Target, a Rop-like protein from Alphaproteobacteria: MSGMELEDRLAVKLLAQAQALLGKAMNETLCTHPDRRLVRALVDEAQAMIAEFGDTYFEDTAAKDQAASG

Starting nanobody (VHH), numbered sequentially along the chain: EVQLVESGGGLVQPGGSLRLSCAASGFPFGYLDMSWVRQAPGKGLEWVATISDDGSSTYYVDSVKGRFTISRDNAKKSLYLQMNSLRAEDTAVYYCARAFLGPEDVSDRSLSLHRGQGTLVTVSS

Here is the predicted structure of the unmutated complex.
């Protein structure tokens, strides 16, 4: 194996995107005049990507672990 | 509700040009990297191009470099693909995707939540 499965690499990219969105949300909250609607949108989008990461990464990991132990 | 709507496809002769558009809504478009991917008839998905959230960085698959240009207008929440010098092998359904993608990153699982319905480009003499 080349170190990481394709689905795992794609899941990591989802997490990296969520991290970037949360960083942008944090930067906005630190502005003199934060736009709270923008902060909400960035956090909501990050949450959606984290949920997709979980569906992708843990489903594949659980299935692989079950097959290995069977 | 997140929506991505591709348009601008059509029938064109080899050597011709087309400009694809992707209208986005329901998410913070200007804060996300965006990509174009394509699917030729009977084939898997192929990554075509990616543009950073502010448009400062662009990336292309080797087969389209110098012919295709990805761009975005964050004020209009729109993504574009200018396709010049079209070839028969460019025939595909083209999708915009809200993800930073590269040549080994395409999967139906990952893209089903991040792309629109596509627009068909047919290059035929």
């Amino acid at each position: 194996m080349s170190g990481m499965e394709l689905e795992d690499r794609l899941a990591v990219k989802l997490l990296a995107q969520a991290q970037a969105l949360l960083g942008k949300a944090m930067n906005e909250t630190l502005c003199t005049h934060p736009d709270r609607r923008l902060v909400r949108a960035l956090v909501d989008e990050a949450q959606a990507m984290i949920a997709e990461f979980g569906d992708t990464y843990f489903e594949d990991t659980a299935a692989k672990d079950q097959a290995a132990s069977g | 509700e997140v929506q991505l709507v591709e348009s601008g496809g059509g029938l064109v002769q080899p050597g011709g040009s087309l400009r694809l558009s992707c209208a986005a809504s329901g998410f913070p478009f200007g804060y996300l990297d965006m990509s174009w991917v394509r699917q030729a008839p009977g084939k898997g998905l192929e990554w075509v191009a990616t543009i950073s959230d502010d448009g400062s960085s662009t990336y292309y698959v080797d087969s389209v470099k110098g012919r295709f240009t990805i761009s975005r207008d964050n004020a209009k929440k729109s993504l574009y693909l200018q396709m010049n010098s079209l070839r028969a092998e460019d025939t595909a359904v083209y999708y915009c995707a809200r993800a930073f993608l590269g040549p080994e990153d395409v999967s139906d699982r990952s893209l089903s939540l991040h792309r629109g319905q596509g627009t068909l480009v047919t290059v035929s003499s």

All structures and binding outcomes described here are computed predictions, not measurements.

## Trial 1: positions 31 and 105

Giving the binder glutamine in place of Tyr31 in CDR1 and arginine in place of Asp105 in CDR3 is predicted to weaken binding. The mutations remove an aromatic ring and reverse a charge, but neither design has a reliable pose, so contacts cannot explain the loss. The start remains the running best.

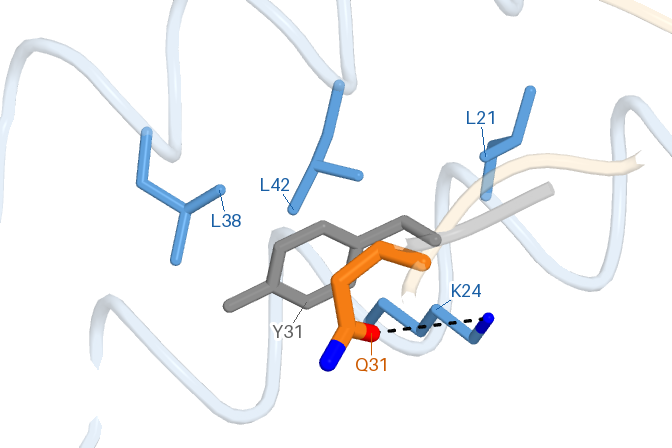
Glutamine (orange) in place of binder Tyr31 (gray), with target Leu21, Lys24, Leu38 and Leu42 (blue). The close-ups each come from a single predicted structure, whose polar contacts are dashed; the text goes by what most predictions agree on, which may be fewer bonds.

## Trial 2: positions 31 and 100

Glutamate in place of binder Tyr31, with glutamine in place of Phe100 in CDR3, is predicted to be roughly neutral. Trading two aromatic side chains for polar ones leaves the binder's placement uncertain, and neither mutation is kept.

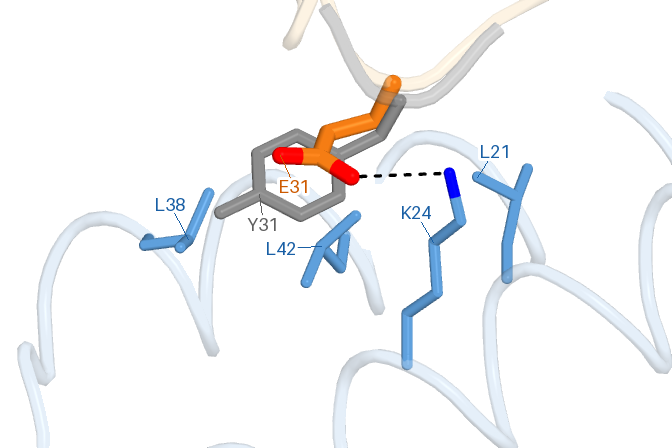
Glutamate in place of binder Tyr31, with target Leu21, Lys24, Leu38 and Leu42.

## Trial 3: positions 31 and 109

With valine in place of Tyr31 and lysine in place of CDR3's Arg109, the binder is predicted to bind worse. Valine is smaller than tyrosine and lysine preserves the positive charge, but there is no dependable pose from which to read a cause. The running best is still the start.

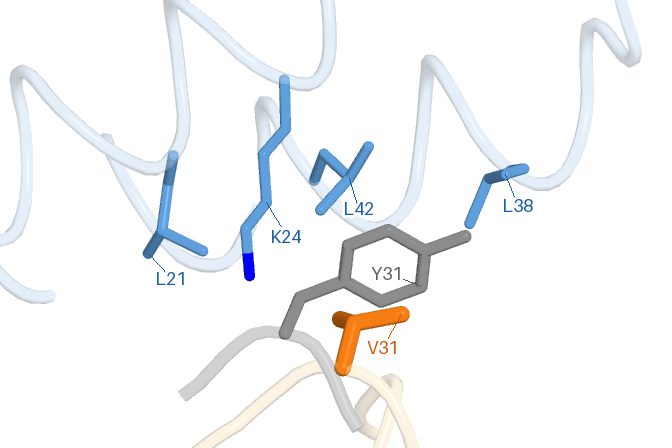
Valine in place of binder Tyr31, with target Leu21, Lys24, Leu38 and Leu42.

## Trial 4: positions 110 and 113

Phenylalanine in place of Ser110 and tyrosine in place of Leu113, both in CDR3, are predicted to be beneficial. A defined pose now emerges: Phe110 rests against the target's helical Leu10 and Leu14, while Tyr113 only grazes target Glu52. A ring plausibly covers those leucines better than a small polar serine can, though the trial does not separate the mutations. Both enter the running best.

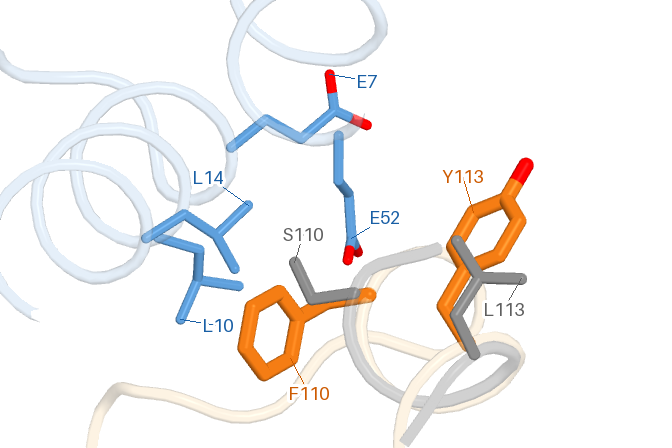
Phenylalanine and tyrosine in place of binder Ser110 and Leu113, with target Glu7, Leu10, Leu14 and Glu52.

## Trial 5: positions 101 and 105

In CDR3, asparagine in place of Leu101 and isoleucine in place of Asp105 are predicted to destabilize the complex. In the running best, Leu101 brushes target Leu10, while Asp105 lies against target Leu10 and Lys13 and forms a salt bridge with the lysine. Isoleucine cannot supply that charge, which may be why the pose becomes uncertain. The pair is dropped.

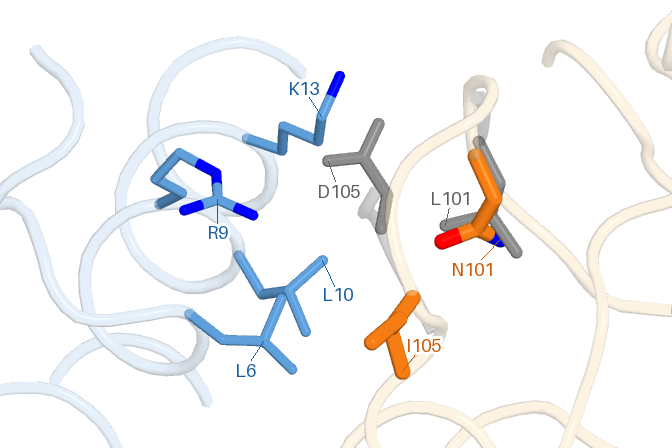
Isoleucine and asparagine in place of binder Asp105 and Leu101, laid onto the earlier pose, with target Leu6, Arg9, Leu10 and Lys13.

## Trial 6: positions 101 and 105 again

Glutamine in place of binder Leu101, again with isoleucine in place of Asp105, is also predicted to be deleterious. The defined pose is lost once more, and the running best stands. Losing the salt bridge to target Lys13 is a plausible shared cause, although both trials also make position 101 polar.

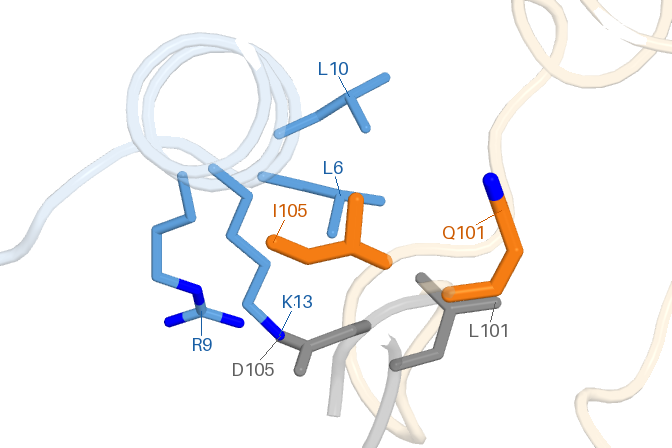
Isoleucine and glutamine in place of binder Asp105 and Leu101, with target Leu6, Arg9, Leu10 and Lys13.

## Trial 7: positions 112 and 113

Lysine in place of Ser112 and arginine in place of Tyr113, in CDR3, are predicted to strengthen binding greatly. Where tyrosine hardly reaches target Glu52, arginine lies against it and forms a salt bridge. Position 112 has no consistent target contact before or after. The new charge pair on this acidic stretch of helix is therefore the likelier explanation, though it is not tested alone. Both mutations are carried forward.

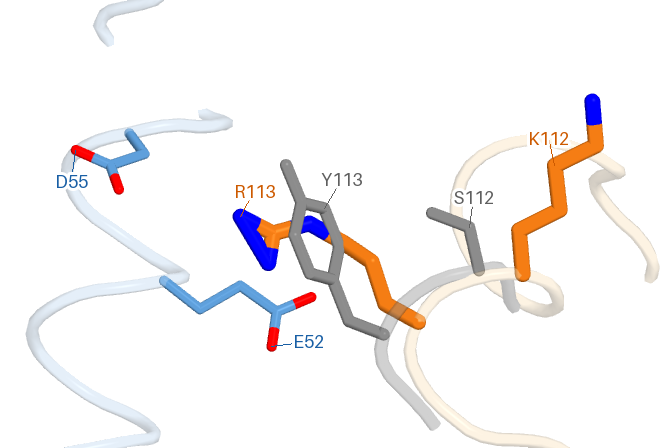
Arginine and lysine in place of binder Tyr113 and Ser112, with target Glu52 and Asp55.

## Trial 8: positions 104 and 110

With aspartate in place of Glu104 and glycine in place of Phe110 in CDR3, the binder is predicted to bind far worse. Position 104 trades a backbone hydrogen bond to target Arg9 for packing and a salt bridge with it. Glycine gives up the ring's hold on target Leu10 and Leu14, merely skimming Leu10 and Glu52.

Other contacts rearrange: binder Arg113 gains a salt bridge to target Asp55, for example, while binder His114 loses its hydrogen bond to target Glu52. The new salt bridges apparently cannot make up for the lost hydrophobic packing. Neither mutation is kept.

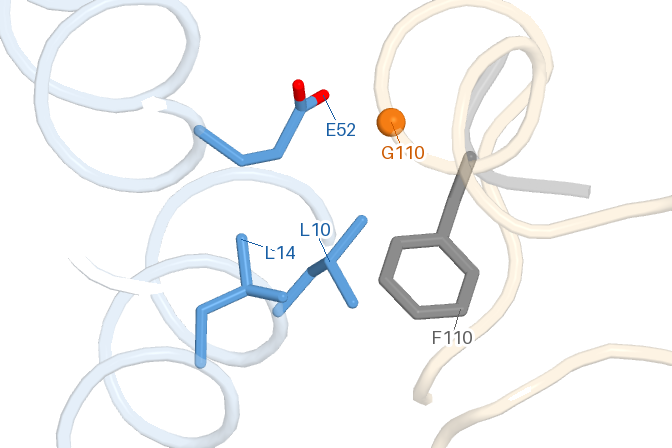
Glycine in place of binder Phe110, with target Leu10, Leu14 and Glu52.

## Trial 9: positions 33, 53 and 98

Leucine in place of Asp33 (CDR1), leucine in place of Asp53 (CDR2) and glutamine in place of Arg98 (CDR3) are predicted to be strongly deleterious. Asp33 makes only light contact with target Gln17, but Asp53 and Arg98 form salt bridges with target Lys24 and Glu45, respectively. Neutral replacements can form neither bridge, which may explain why the variant has no reliable placement. All three are discarded.

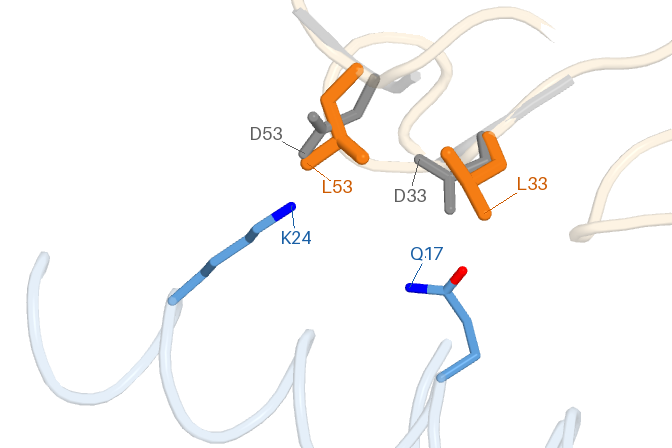
Leucines in place of binder Asp53 and Asp33, laid onto the earlier pose, with target Gln17 and Lys24.

## Trial 10: positions 28 and 110

Histidine in place of CDR1's Pro28 and tyrosine in place of binder Phe110 are predicted to weaken binding sharply. Pro28 normally sits against target Leu42 and Glu45, and Phe110 against target Leu10 and Leu14; the variant's pose is uncertain. A hydroxyl may suit the leucine patch poorly, or losing proline may reshape CDR1. The running best is unchanged.

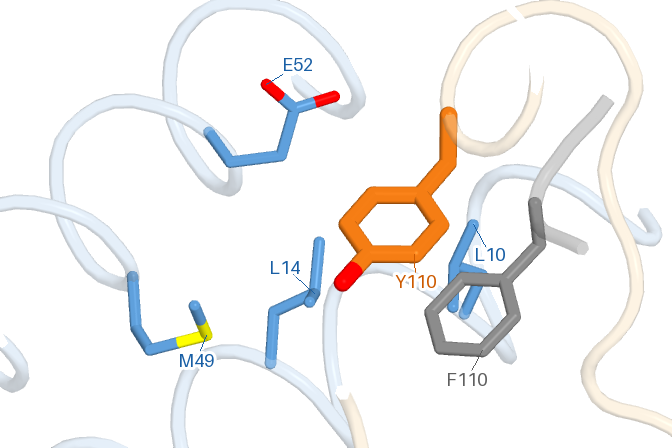
Tyrosine in place of binder Phe110, with target Leu10, Leu14, Met49 and Glu52.

## Trial 11: positions 110 and 114

Methionine in place of Phe110 and lysine in place of His114, in CDR3, are predicted to destabilize the complex severely. His114 both packs against and hydrogen-bonds to target Glu52, and no dependable pose survives the double mutation. Methionine is still hydrophobic and lysine could pair with glutamate, so ring shape may matter at one or both sites. The pair is rejected.

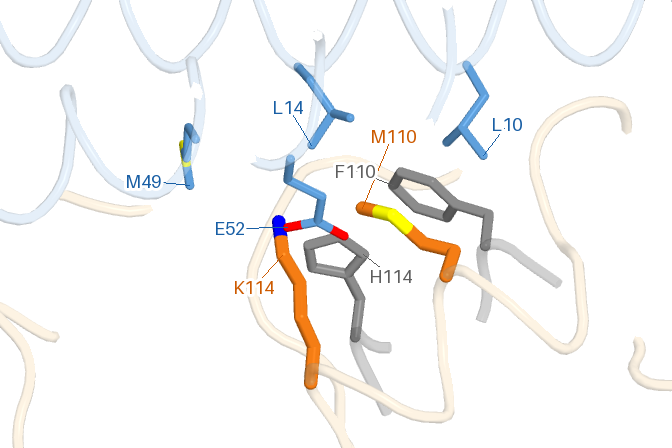
Methionine and lysine in place of binder Phe110 and His114, with target Leu10, Leu14, Met49 and Glu52.

## Trial 12: positions 113 and 114

A binder with asparagine in place of Arg113 and serine in place of His114 is predicted to bind much worse. Asn113 still lies against target Glu52, but a hydrogen bond replaces the salt bridge, and the short Ser114 makes no lasting contact. Binder Ser107 also loses its packing against target Leu6. A looser grip on Glu52 probably contributes, and neither mutation is retained.

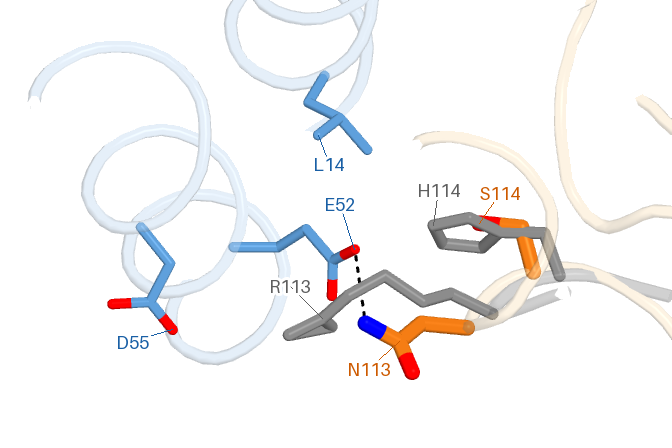
Asparagine and serine in place of binder Arg113 and His114, with target Leu14, Glu52 and Asp55.

## Trial 13: positions 99, 100 and 106

Three CDR3 mutations, glycine in place of Ala99, glutamine in place of Phe100 and isoleucine in place of Val106, are predicted to stabilize the complex. Phe100 only grazes target Lys13, whereas Gln100 makes a backbone hydrogen bond to it. Position 99 still has no consistent contact, and position 106 still just brushes target Leu6.

The hydrogen bond or altered loop flexibility may help. Gln100 cannot take sole credit, and it is also part of the neutral pair in trial 2, on a different background. All three mutations join the running best.

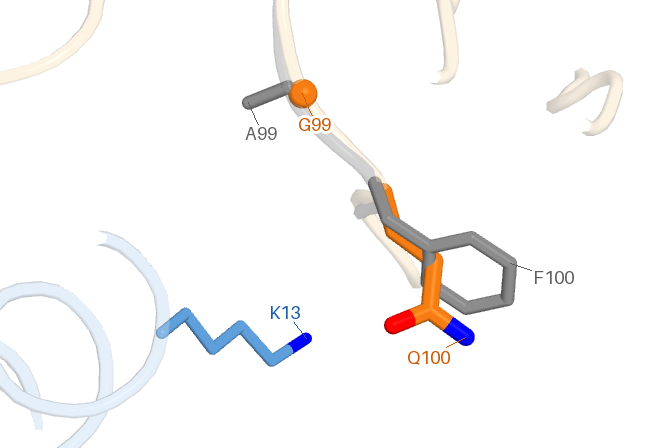
Glutamine and glycine in place of binder Phe100 and Ala99, with target Lys13.

## Trial 14: positions 104 and 107

Leucine in place of Glu104 and aspartate in place of Ser107, in CDR3, are predicted to be deleterious. Leu104 preserves the backbone hydrogen bond to target Arg9. Asp107 keeps serine's packing against target Leu6 and adds Leu10, but exchanges a hydrogen bond to target Glu7 for a negative charge close to that glutamate. Repulsion is a likely cause, and the pair is dropped.

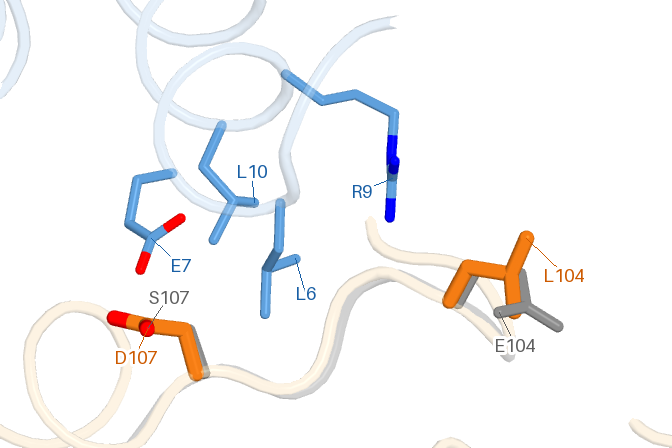
Aspartate and leucine in place of binder Ser107 and Glu104, with target Leu6, Glu7, Arg9 and Leu10.

## Trial 15: positions 107 and 109

With glycine in place of Ser107 and threonine in place of Arg109, the binder is predicted to bind worse. Glycine leaves only glancing contacts with target Leu6, Glu7 and Leu10. Threonine gives up arginine's salt bridge to Glu59, in a target loop, and scarcely reaches target Glu7. Either loss could matter, and the running best stands.

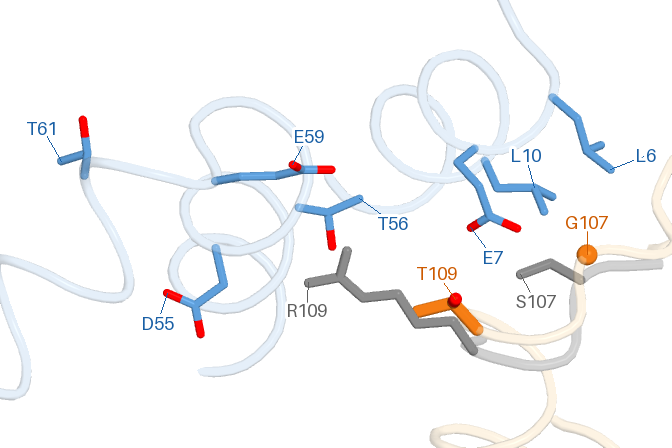
Glycine and threonine in place of binder Ser107 and Arg109, with target residues including Leu6, Glu7, Leu10 and Glu59.

## Trial 16: positions 106 and 110

Valine in place of binder Ile106 and glycine in place of Phe110 are predicted to weaken binding greatly. The pose becomes unreliable. Valine merely restores a residue tolerated earlier at the edge of target Leu6, so suspicion falls on removing the ring from target Leu10 and Leu14, as in trial 8. Neither mutation is kept.

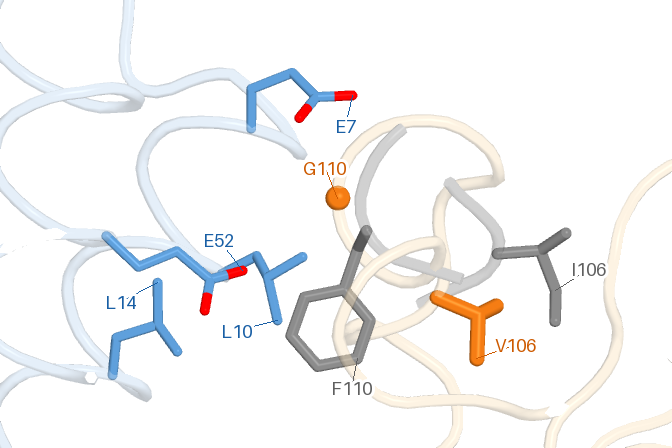
Glycine and valine in place of binder Phe110 and Ile106, with target Glu7, Leu10, Leu14 and Glu52.

## Trial 17: positions 105 and 109

Glycine in place of binder Asp105 and phenylalanine in place of Arg109 are predicted to be highly deleterious. Asp105's salt bridges to target Arg9 and Lys13 disappear, as does Arg109's to target Glu59. The pose shifts, with Gly105 skimming target Leu10 and Phe109 settling against target Glu52. Binder Glu104 gains a salt bridge to target Lys13, but binder Ser107 loses its hold on target Leu6 and Glu7. The original charge pairs seem to help position CDR3, and the mutations are discarded.

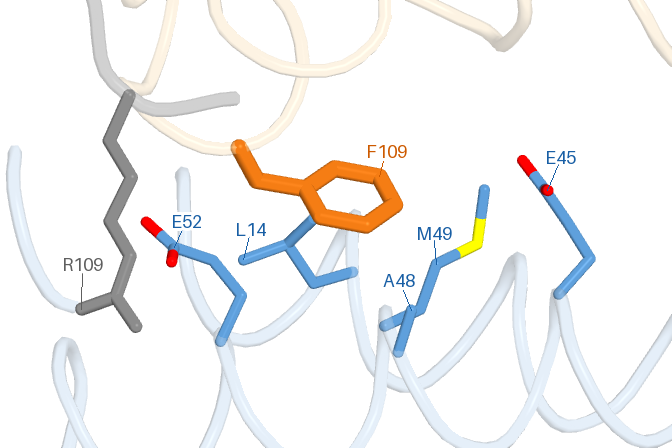
Phenylalanine in place of binder Arg109, with the old binder laid onto the new pose, beside target Leu14, Glu45, Ala48, Met49 and Glu52.

## Overall best design

The best design comes from trial 13 and carries Gly99, Gln100, Ile106, Phe110, Lys112 and Arg113, all in CDR3. It has a confidently modelled interface and is predicted to bind far better than the start.

Final sequence: EVQLVESGGGLVQPGGSLRLSCAASGFPFGYLDMSWVRQAPGKGLEWVATISDDGSSTYYVDSVKGRFTISRDNAKKSLYLQMNSLRAEDTAVYYCARGQLGPEDISDRFLKRHRGQGTLVTVSS

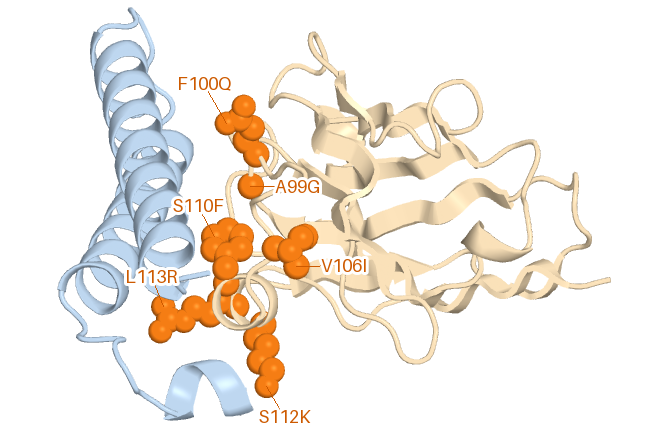
The final complex, with the target pale blue, the binder pale orange and side chains that differ from the start as orange spheres.

## What this target wants

The predictions favor hydrophobic packing on the target's helices, flanked by matched charges. Binder Phe110 covers target Leu10 and Leu14. Around it, acidic Asp105 meets target Arg9 and Lys13, basic Arg109 meets target Glu59, and Arg113 and the hydrogen-bonding His114 hold target Glu52. A small, neutral hydrogen-bonding side chain at binder position 107 suits target Glu7.

Further along, binder Arg98 pairs with target Glu45. CDR1 adds largely nonpolar packing: Pro28 on target Leu42 and Glu45, Tyr31 on target Lys24, Leu38 and Leu42, and Leu32 on target Leu21 and Met49.

Because every trial combines mutations, preferences at single positions remain inferences. Within that limit, the predictions disfavor glycine, methionine or even tyrosine at binder position 110, replacing His114, neutralizing the salt-bridging residues, and placing an acid beside target Glu7.